# Shaping a minibinder for an Imm1 family immunity protein

A tryptophan sits one residue from the end of our target, an Imm1 family immunity protein from Pseudonocardiaceae. Flanked by methionine and tyrosine, it offers a broad aromatic face at the edge of a site built largely from strands and loops.

The target sequence: MGAGQDAADHHRRESHVTVVVTAIIDNVRHYALTREERADLVRRIVDEPHPGWASLVFVWDRPAGEGSGREAWPNTQLRVSTKPGLVGAMNWVGPVPTNEPGPWDSLNPTPFDGEPVDFDPSVPLFFPPSASLPIEHVRQAVTEYFQTGRRPECVQWQPGMWY

The starting minibinder, 72 residues long: MKTVIHNGIEMEYKKVNGLYTFKEIGAPPELARRIYVELDEDNEQIVWKSKQSRRADFEINESELREAIDKS

Backbone model:
Amino acid sequence: MGAGQDAADHHRRESHVTVVVTAIIDNVRHYALTREERADLVRRIVDEPHPGWASLVFVWDRPAGEGSGREAWPNTQLRVSTKPGLVGAMNWVGPVPTNEPGPWDSLNPTPFDGEPVDFDPSVPLFFPPSASLPIEHVRQAVTEYFQTGRRPECVQWQPGMWY
Amino acid sequence: MKTVIHNGIEMEYKKVNGLYTFKEIGAPPELARRIYVELDEDNEQIVWKSKQSRRADFEINESELREAIDKS
Repeated sequence: MGAGQDAADHHRRESHVTVVVTAIIDNVRHYALTREERADLVRRIVDEPHPGWASLVFVWDRPAGEGSGREAWPNTQLRVSTKPGLVGAMNWVGPVPTNEPGPWDSLNPTPFDGEPVDFDPSVPLFFPPSASLPIEHVRQAVTEYFQTGRRPECVQWQPGMWY
Repeated sequence: MKTVIHNGIEMEYKKVNGLYTFKEIGAPPELARRIYVELDEDNEQIVWKSKQSRRADFEINESELREAIDKS
């Protein structure tokens, strides 16, 4: 019996909302509904090489990209680009707590030496060096995004120039 | 922000780290059609360009791109 259930959770107004992760990896669309499926997508995004495309990730109440037009896509987007096993960088489009307009790039307050992460591998466009995070911080952020649907708070952010 | 109508596509554009970048207005960020343009050292000639679309292809008009760049 549910003894100890919090009475403050009246109605659980959104208790039946399905959260669906949509990930475009190597320009192929994937969906995840379960924890295990989400973990697999995190691993693929973070640990596998992606020489042609940065990964794009969306969290929504339904699969993104089914149908046509703008209504087939949510108003949020997380871009993830990596040098597997080393570093990564992220770009966020969507709501933020301060309501400041974006886009936003990840921010590493203790920047790495080395070449910047590609913003887009097929174009000579790079994240600033200050956006490069240890790969395990990228993994943590993507995992958090999949759980919350909001810009990850486990990393810092700076204004981005593009998205 | 600068904008242009390019072959019927309303685009915003700016220079980002030496590259002129154009992006479709009103589309989700993932689906927005994009054009990237690089000029030579004297800003006289387009030396590189590409277009990007994850969905439908689209046409580019170089003279319109050049005119938009000249206005920026």

Every structure and binding effect here is a prediction model's educated guess, and none has been measured.

At the start, the binder's K14, V16, T21 and K23 gather around that tryptophan, W162. The binder loop from G26 to L31 reaches the target's R70, W73 and V93, while the binder's Q52 and R54 lie against the target's W53. Each variant is compared with the reference, the best design so far, and its substitutions carry forward only if it becomes the new reference.

## E12I and Y36N

With E12I and Y36N, the modelled interface deteriorates sharply. In the reference, strand residue Y36 rests on the target's V123, while E12 only grazes the target's tail. The variant cannot be placed reliably. Losing the tyrosine ring is a plausible cause, but the two substitutions are not tested separately.

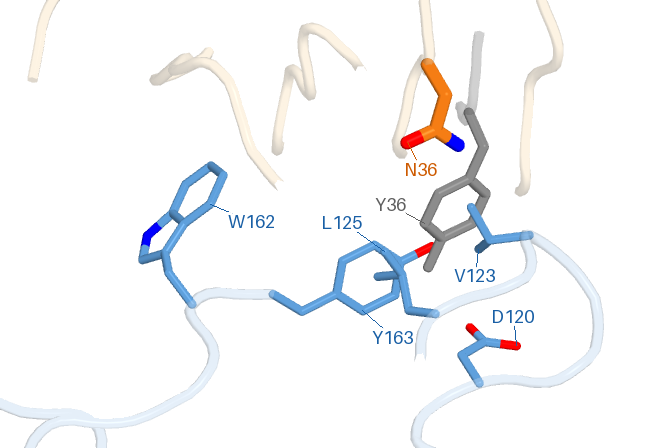
Y36N near target residues V123, L125 and W162, with the old side chain gray, the new one orange and the target's residues blue. In every panel, a dashed line is a polar contact in that particular model; the text goes by what most predictions agree on, which may be fewer bonds.

## E10P and S72A

E10P with S72A is less likely to bind, by the model. Neither position holds a lasting contact before or after, yet the binder's K14 and K23 lose their hydrogen bonds to the target's tail. Proline may disturb the second strand, which also carries K14.

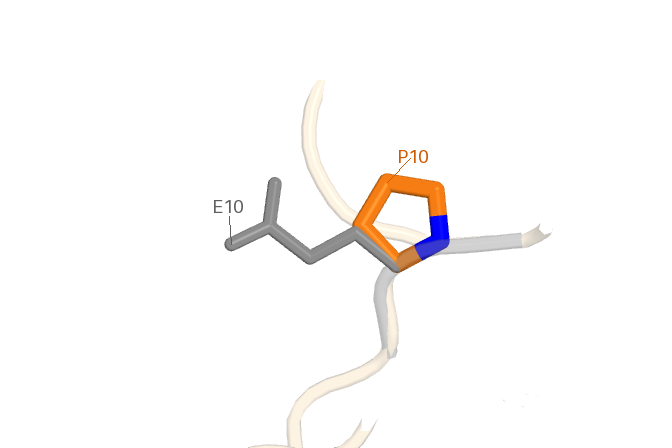
E10P, with the old binder laid onto the new pose and no target residue close enough to draw.

## T21A

T21A makes the modelled interface deteriorate. This third-strand threonine lies against the target's W162, and with alanine the model finds no dependable arrangement. A lone methyl group probably covers too little of the ring.

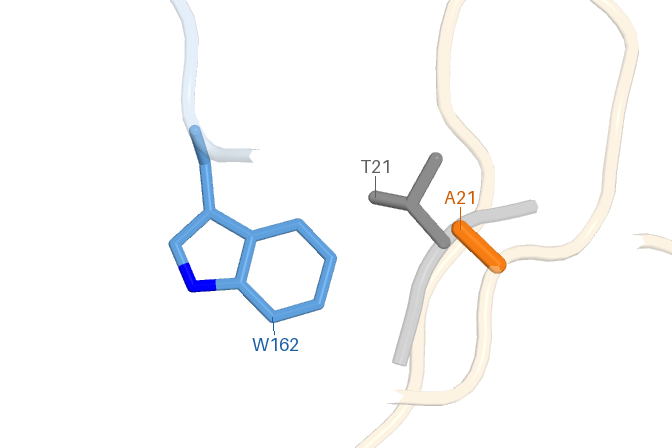
T21A beside the target's W162.

## P29A and Q52E

Combining P29A and Q52E leaves the binder far less likely to bind, by the model. P29 had nestled against the target's V93 and Y163, and Q52 had hydrogen-bonded to the target's D120. The new placement is uncertain. Alanine could loosen its loop, and glutamate could repel the aspartate.

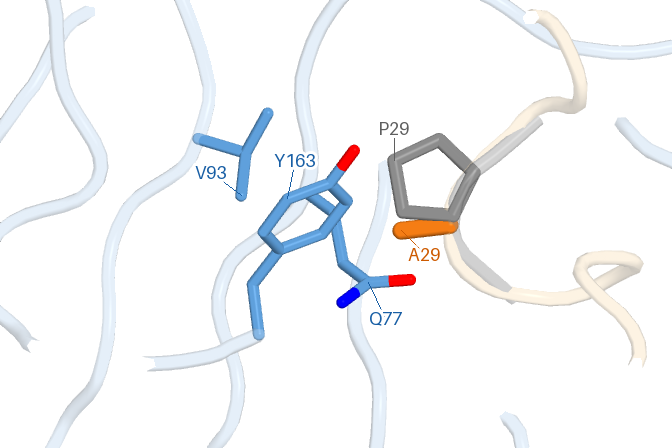
P29A among the target's Q77, V93 and Y163.

## R34W

The modelled interface deteriorates badly with R34W. Although close to the target's positive R79, this fourth-strand arginine donates a hydrogen bond to the backbone of the target's last residue, Y163. Tryptophan yields no convincing complex, perhaps because a rigid ring fits poorly where a flexible polar chain reached in.

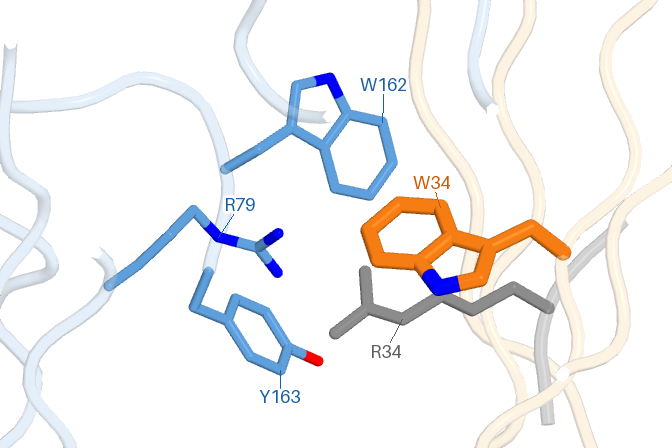
R34W near the target's R79, W162 and Y163.

## K23V and A27T

By the model, K23V plus A27T is less likely to bind. K23 had stretched along the target's W162 and Y163, hydrogen-bonding to the latter, while A27 only brushed the target's R70. The variant's position is unresolved. Valine lacks lysine's reach, though threonine in the loop may also contribute.

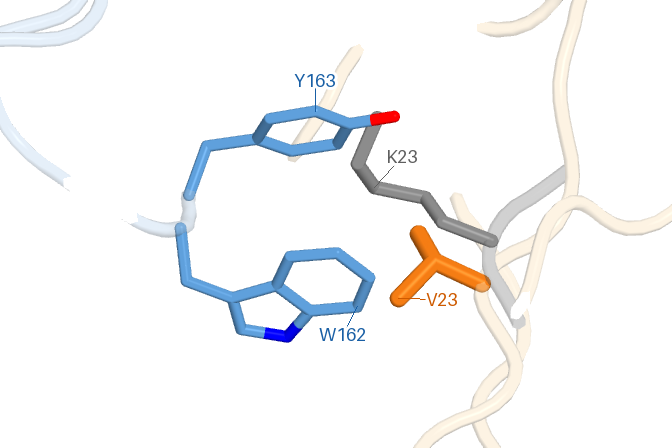
K23V beside the target's W162 and Y163.

## E30W

E30W leaves the modelled interface about as good as before. The glutamate touches the target's L56 and makes a backbone hydrogen bond to its Q77. Tryptophan drops that bond and spreads over the target's I24, L56 and W73, while the binder's R54 leaves L56. The gains and losses may cancel.

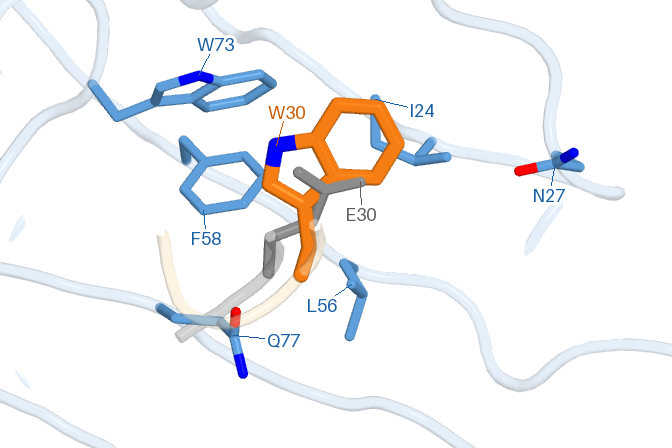
E30W among the target's I24, L56, W73 and Q77.

## K23Y

K23Y is much less likely to bind, by the model. Lysine's slender chain lay along the target's W162 and Y163, whereas tyrosine gives no trustworthy placement. Taken with the valine variant, this suggests that the position suits a long, flexible side chain.

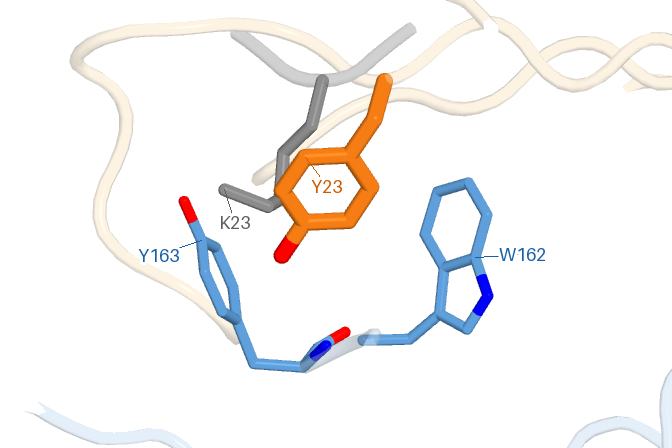
K23Y next to the target's W162 and Y163.

## K14H

With K14H, the modelled interface deteriorates. From the second strand, lysine touches the target's W162 and hydrogen-bonds to the backbone of its M161. The model cannot settle on a complex with histidine, which may be too short to do both jobs.

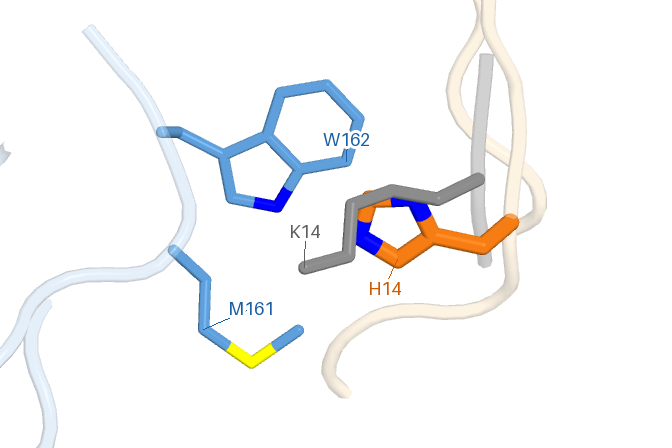
K14H by the target's M161 and W162.

## Q52L and R54D

Q52L and R54D together cause a steep deterioration of the modelled interface. Both original loop residues leaned on the target's W53, and they hydrogen-bonded to its D120 and N27, respectively. No reliable arrangement remains. Leucine's side chain cannot hydrogen-bond and aspartate has little reach, so either could be responsible.

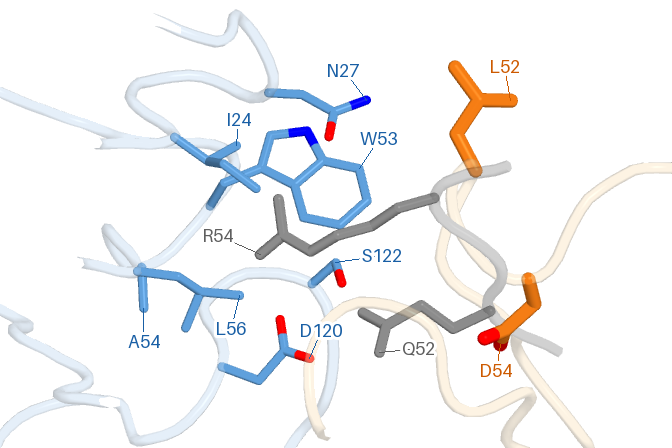
R54D and Q52L laid onto the earlier design's pose, near the target's N27, W53, L56 and D120.

## A27R and R34Q

The variant carrying A27R and R34Q is less likely to bind, by the model. The new arginine finds no lasting partner. Glutamine gives up the hydrogen bond to the target's Y163 backbone and merely skims its W162. Removing a positive charge near the target's R79 apparently does not compensate.

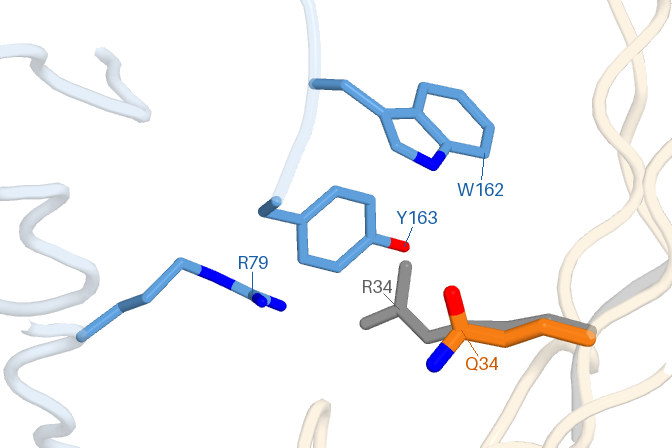
R34Q near the target's R79, W162 and Y163.

## Y20W and R54E

With Y20W and R54E, the modelled interface improves greatly, and this variant becomes the reference. Binder position 54 leaves the target's N27, W53 and L56 to form a salt bridge with its R29 and rest on its W73. The whole binder shifts, and its K14 and K23 lose hydrogen bonds to the target's tail.

Pairing opposite charges is an appealing explanation. Still, although third-strand position 20 has no persistent target contact before or after, it could act through the binder's fold, so the credit stays with the pair.

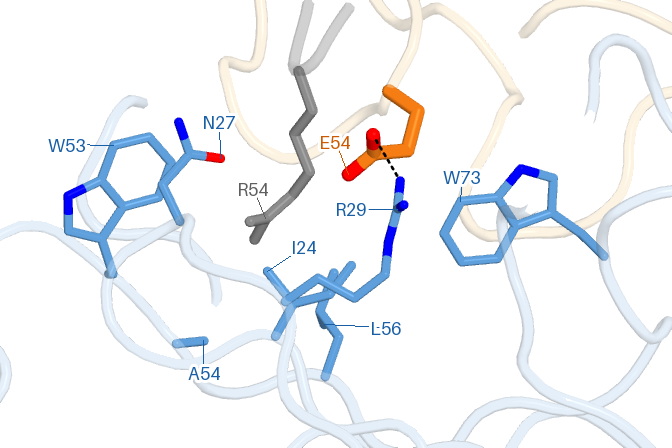
R54E among the target's N27, R29, W53 and W73.

## A27E

A27E makes the binder far less likely to bind, by the model. This loop alanine has no regular partner in the reference, and the variant cannot be positioned with confidence, so the contacts do not explain the result.

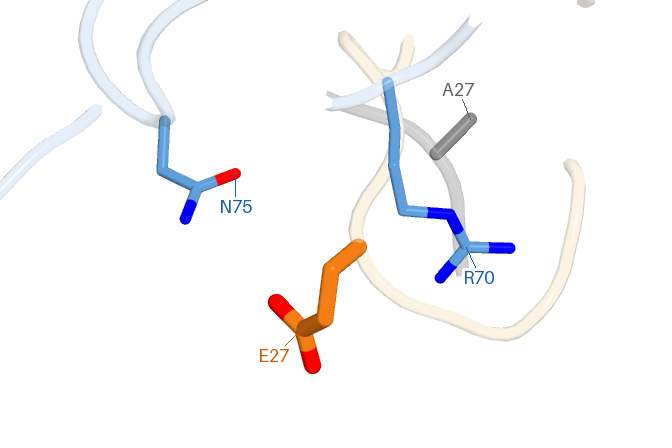
A27E laid onto the earlier design's pose, near the target's R70 and N75.

## E12Y

The modelled interface deteriorates severely with E12Y. In the shifted reference, the binder's E12 lies against the target's W162, but tyrosine leaves the complex unresolved. Another ring may crowd a tryptophan that is already well surrounded.

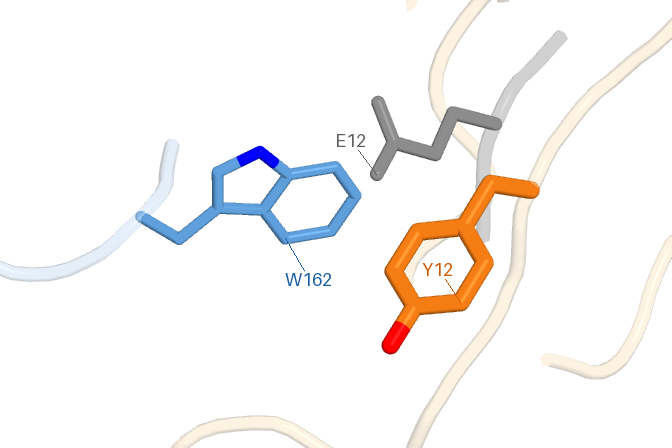
E12Y beside the target's W162.

## K49L and E54D

By the model, K49L with E54D is much less likely to bind. Fifth-strand K49 only grazed the target's S122 and V123, while E54 paired with the target's R29. No dependable placement emerges. Aspartate keeps the charge but is one carbon shorter, so reach may matter, although K49L cannot be ruled out.

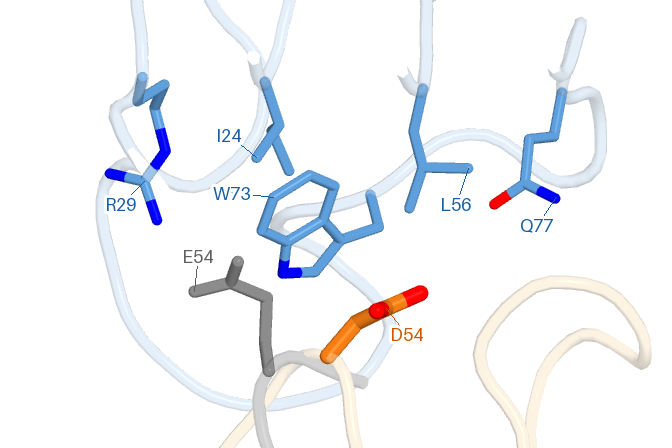
E54D laid onto the earlier design's pose, near the target's R29 and W73.

## E30F

E30F is about as likely to bind as the reference, by the model. Glutamate at this stage touches the target's F58 and W73, and phenylalanine adds its I24 and L56. Contacts elsewhere come and go. As with tryptophan, covering more hydrophobic surface brings no clear predicted benefit.

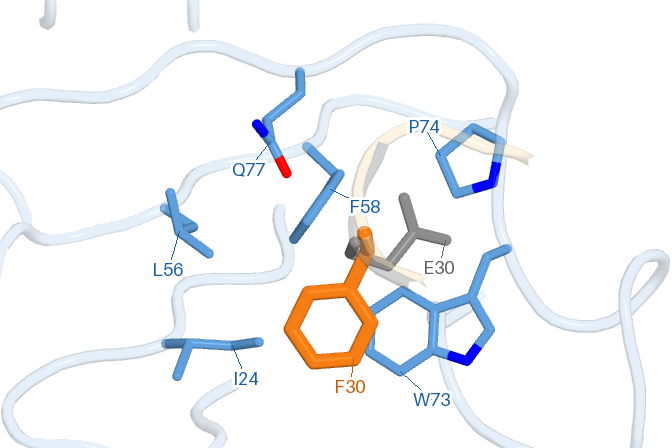
E30F among the target's I24, L56, F58 and W73.

## E30A

E30A improves the modelled interface and joins Y20W and R54E in the reference. Alanine keeps the contacts with the target's F58 and W73. Meanwhile, the binder's K14 regains its hydrogen bond to the target's M161, and its P29 returns to the target's Y163, though some other packing is lost. Alanine may help by removing a charge from a hydrophobic patch without adding a ring's bulk.

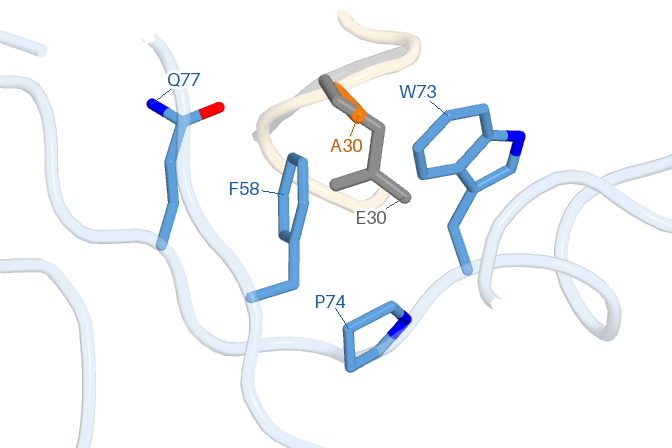
E30A beside the target's F58 and W73.

## P29E and A30G

Under P29E and A30G, the modelled interface deteriorates. Glutamate retains the target's Q77 and V93 but loses its N75 and Y163. Glycine trades contact with the target's F58 and W73 for a backbone hydrogen bond to Q77. Both substitutions probably also make the loop floppier.

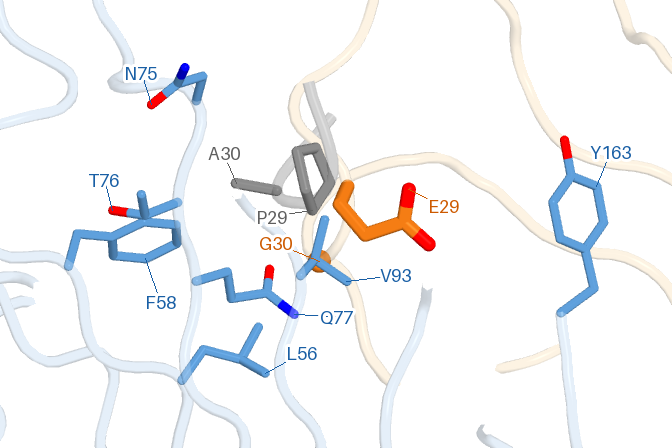
P29E and A30G near the target's F58, N75, Q77, V93 and Y163.

## K14W and Q52V

K14W paired with Q52V is less likely to bind, by the model. Lysine and glutamine had hydrogen-bonded to the target's backbone at M161 and A54, while leaning on its W162 and W53. Their replacements make only glancing contact, suggesting that hydrophobic side chains are poor stand-ins for these long, polar-tipped ones.

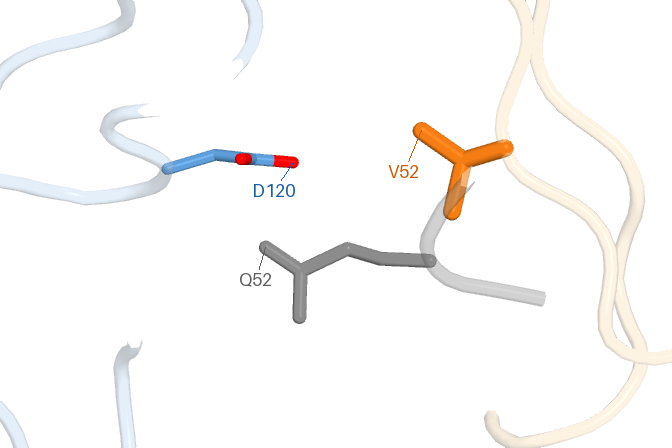
Q52V near the target's D120, with the old binder laid onto the new pose.

## The final design: Y20W, E30A and R54E

The best design overall carries Y20W, E30A and R54E. By the model, it is far more likely to bind than the start, and its interface is predicted with confidence.

Its sequence: MKTVIHNGIEMEYKKVNGLWTFKEIGAPPALARRIYVELDEDNEQIVWKSKQSERADFEINESELREAIDKS

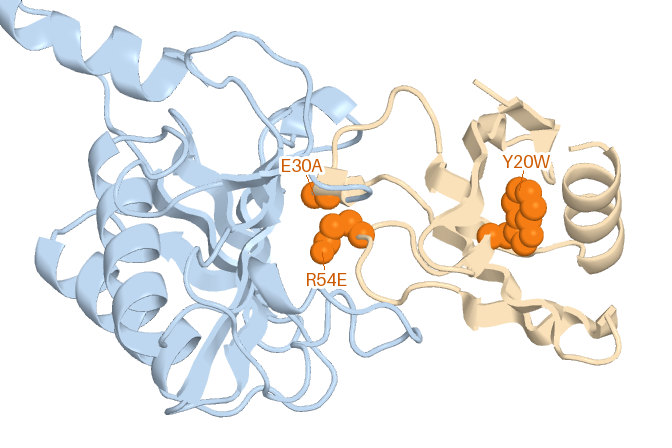
The final complex, with the target pale blue, the binder pale orange and the side chains changed by Y20W, E30A and R54E as orange spheres.

## What this target wants

Around the target's M161, W162 and Y163, the predictions favor long, flexible side chains with polar tips at binder positions 14, 23 and 34, supported by T21 and Y36. Every variant that introduces a ring at binder position 12, 14, 23 or 34 fares worse, so an aromatic patch does not automatically call for more aromatics.

Against the target's F58, R70, W73 and V93, the predictions favor a compact binder loop with P28, P29, A30 and L31. Alanine does best of the residues tried at position 30, where large rings bring no clear gain. Variants that replace the binder's A27 or P29 all lose ground.

Near the target's W53, the favored binder keeps a hydrogen-bonding glutamine at 52. At 54, the predictions prefer glutamate, introduced together with W20, and both variants with the shorter aspartate fare badly. In the final model, the binder's E54 rests on the target's W73 without a steady salt bridge to its R29, so charge pairing alone may not explain that preference.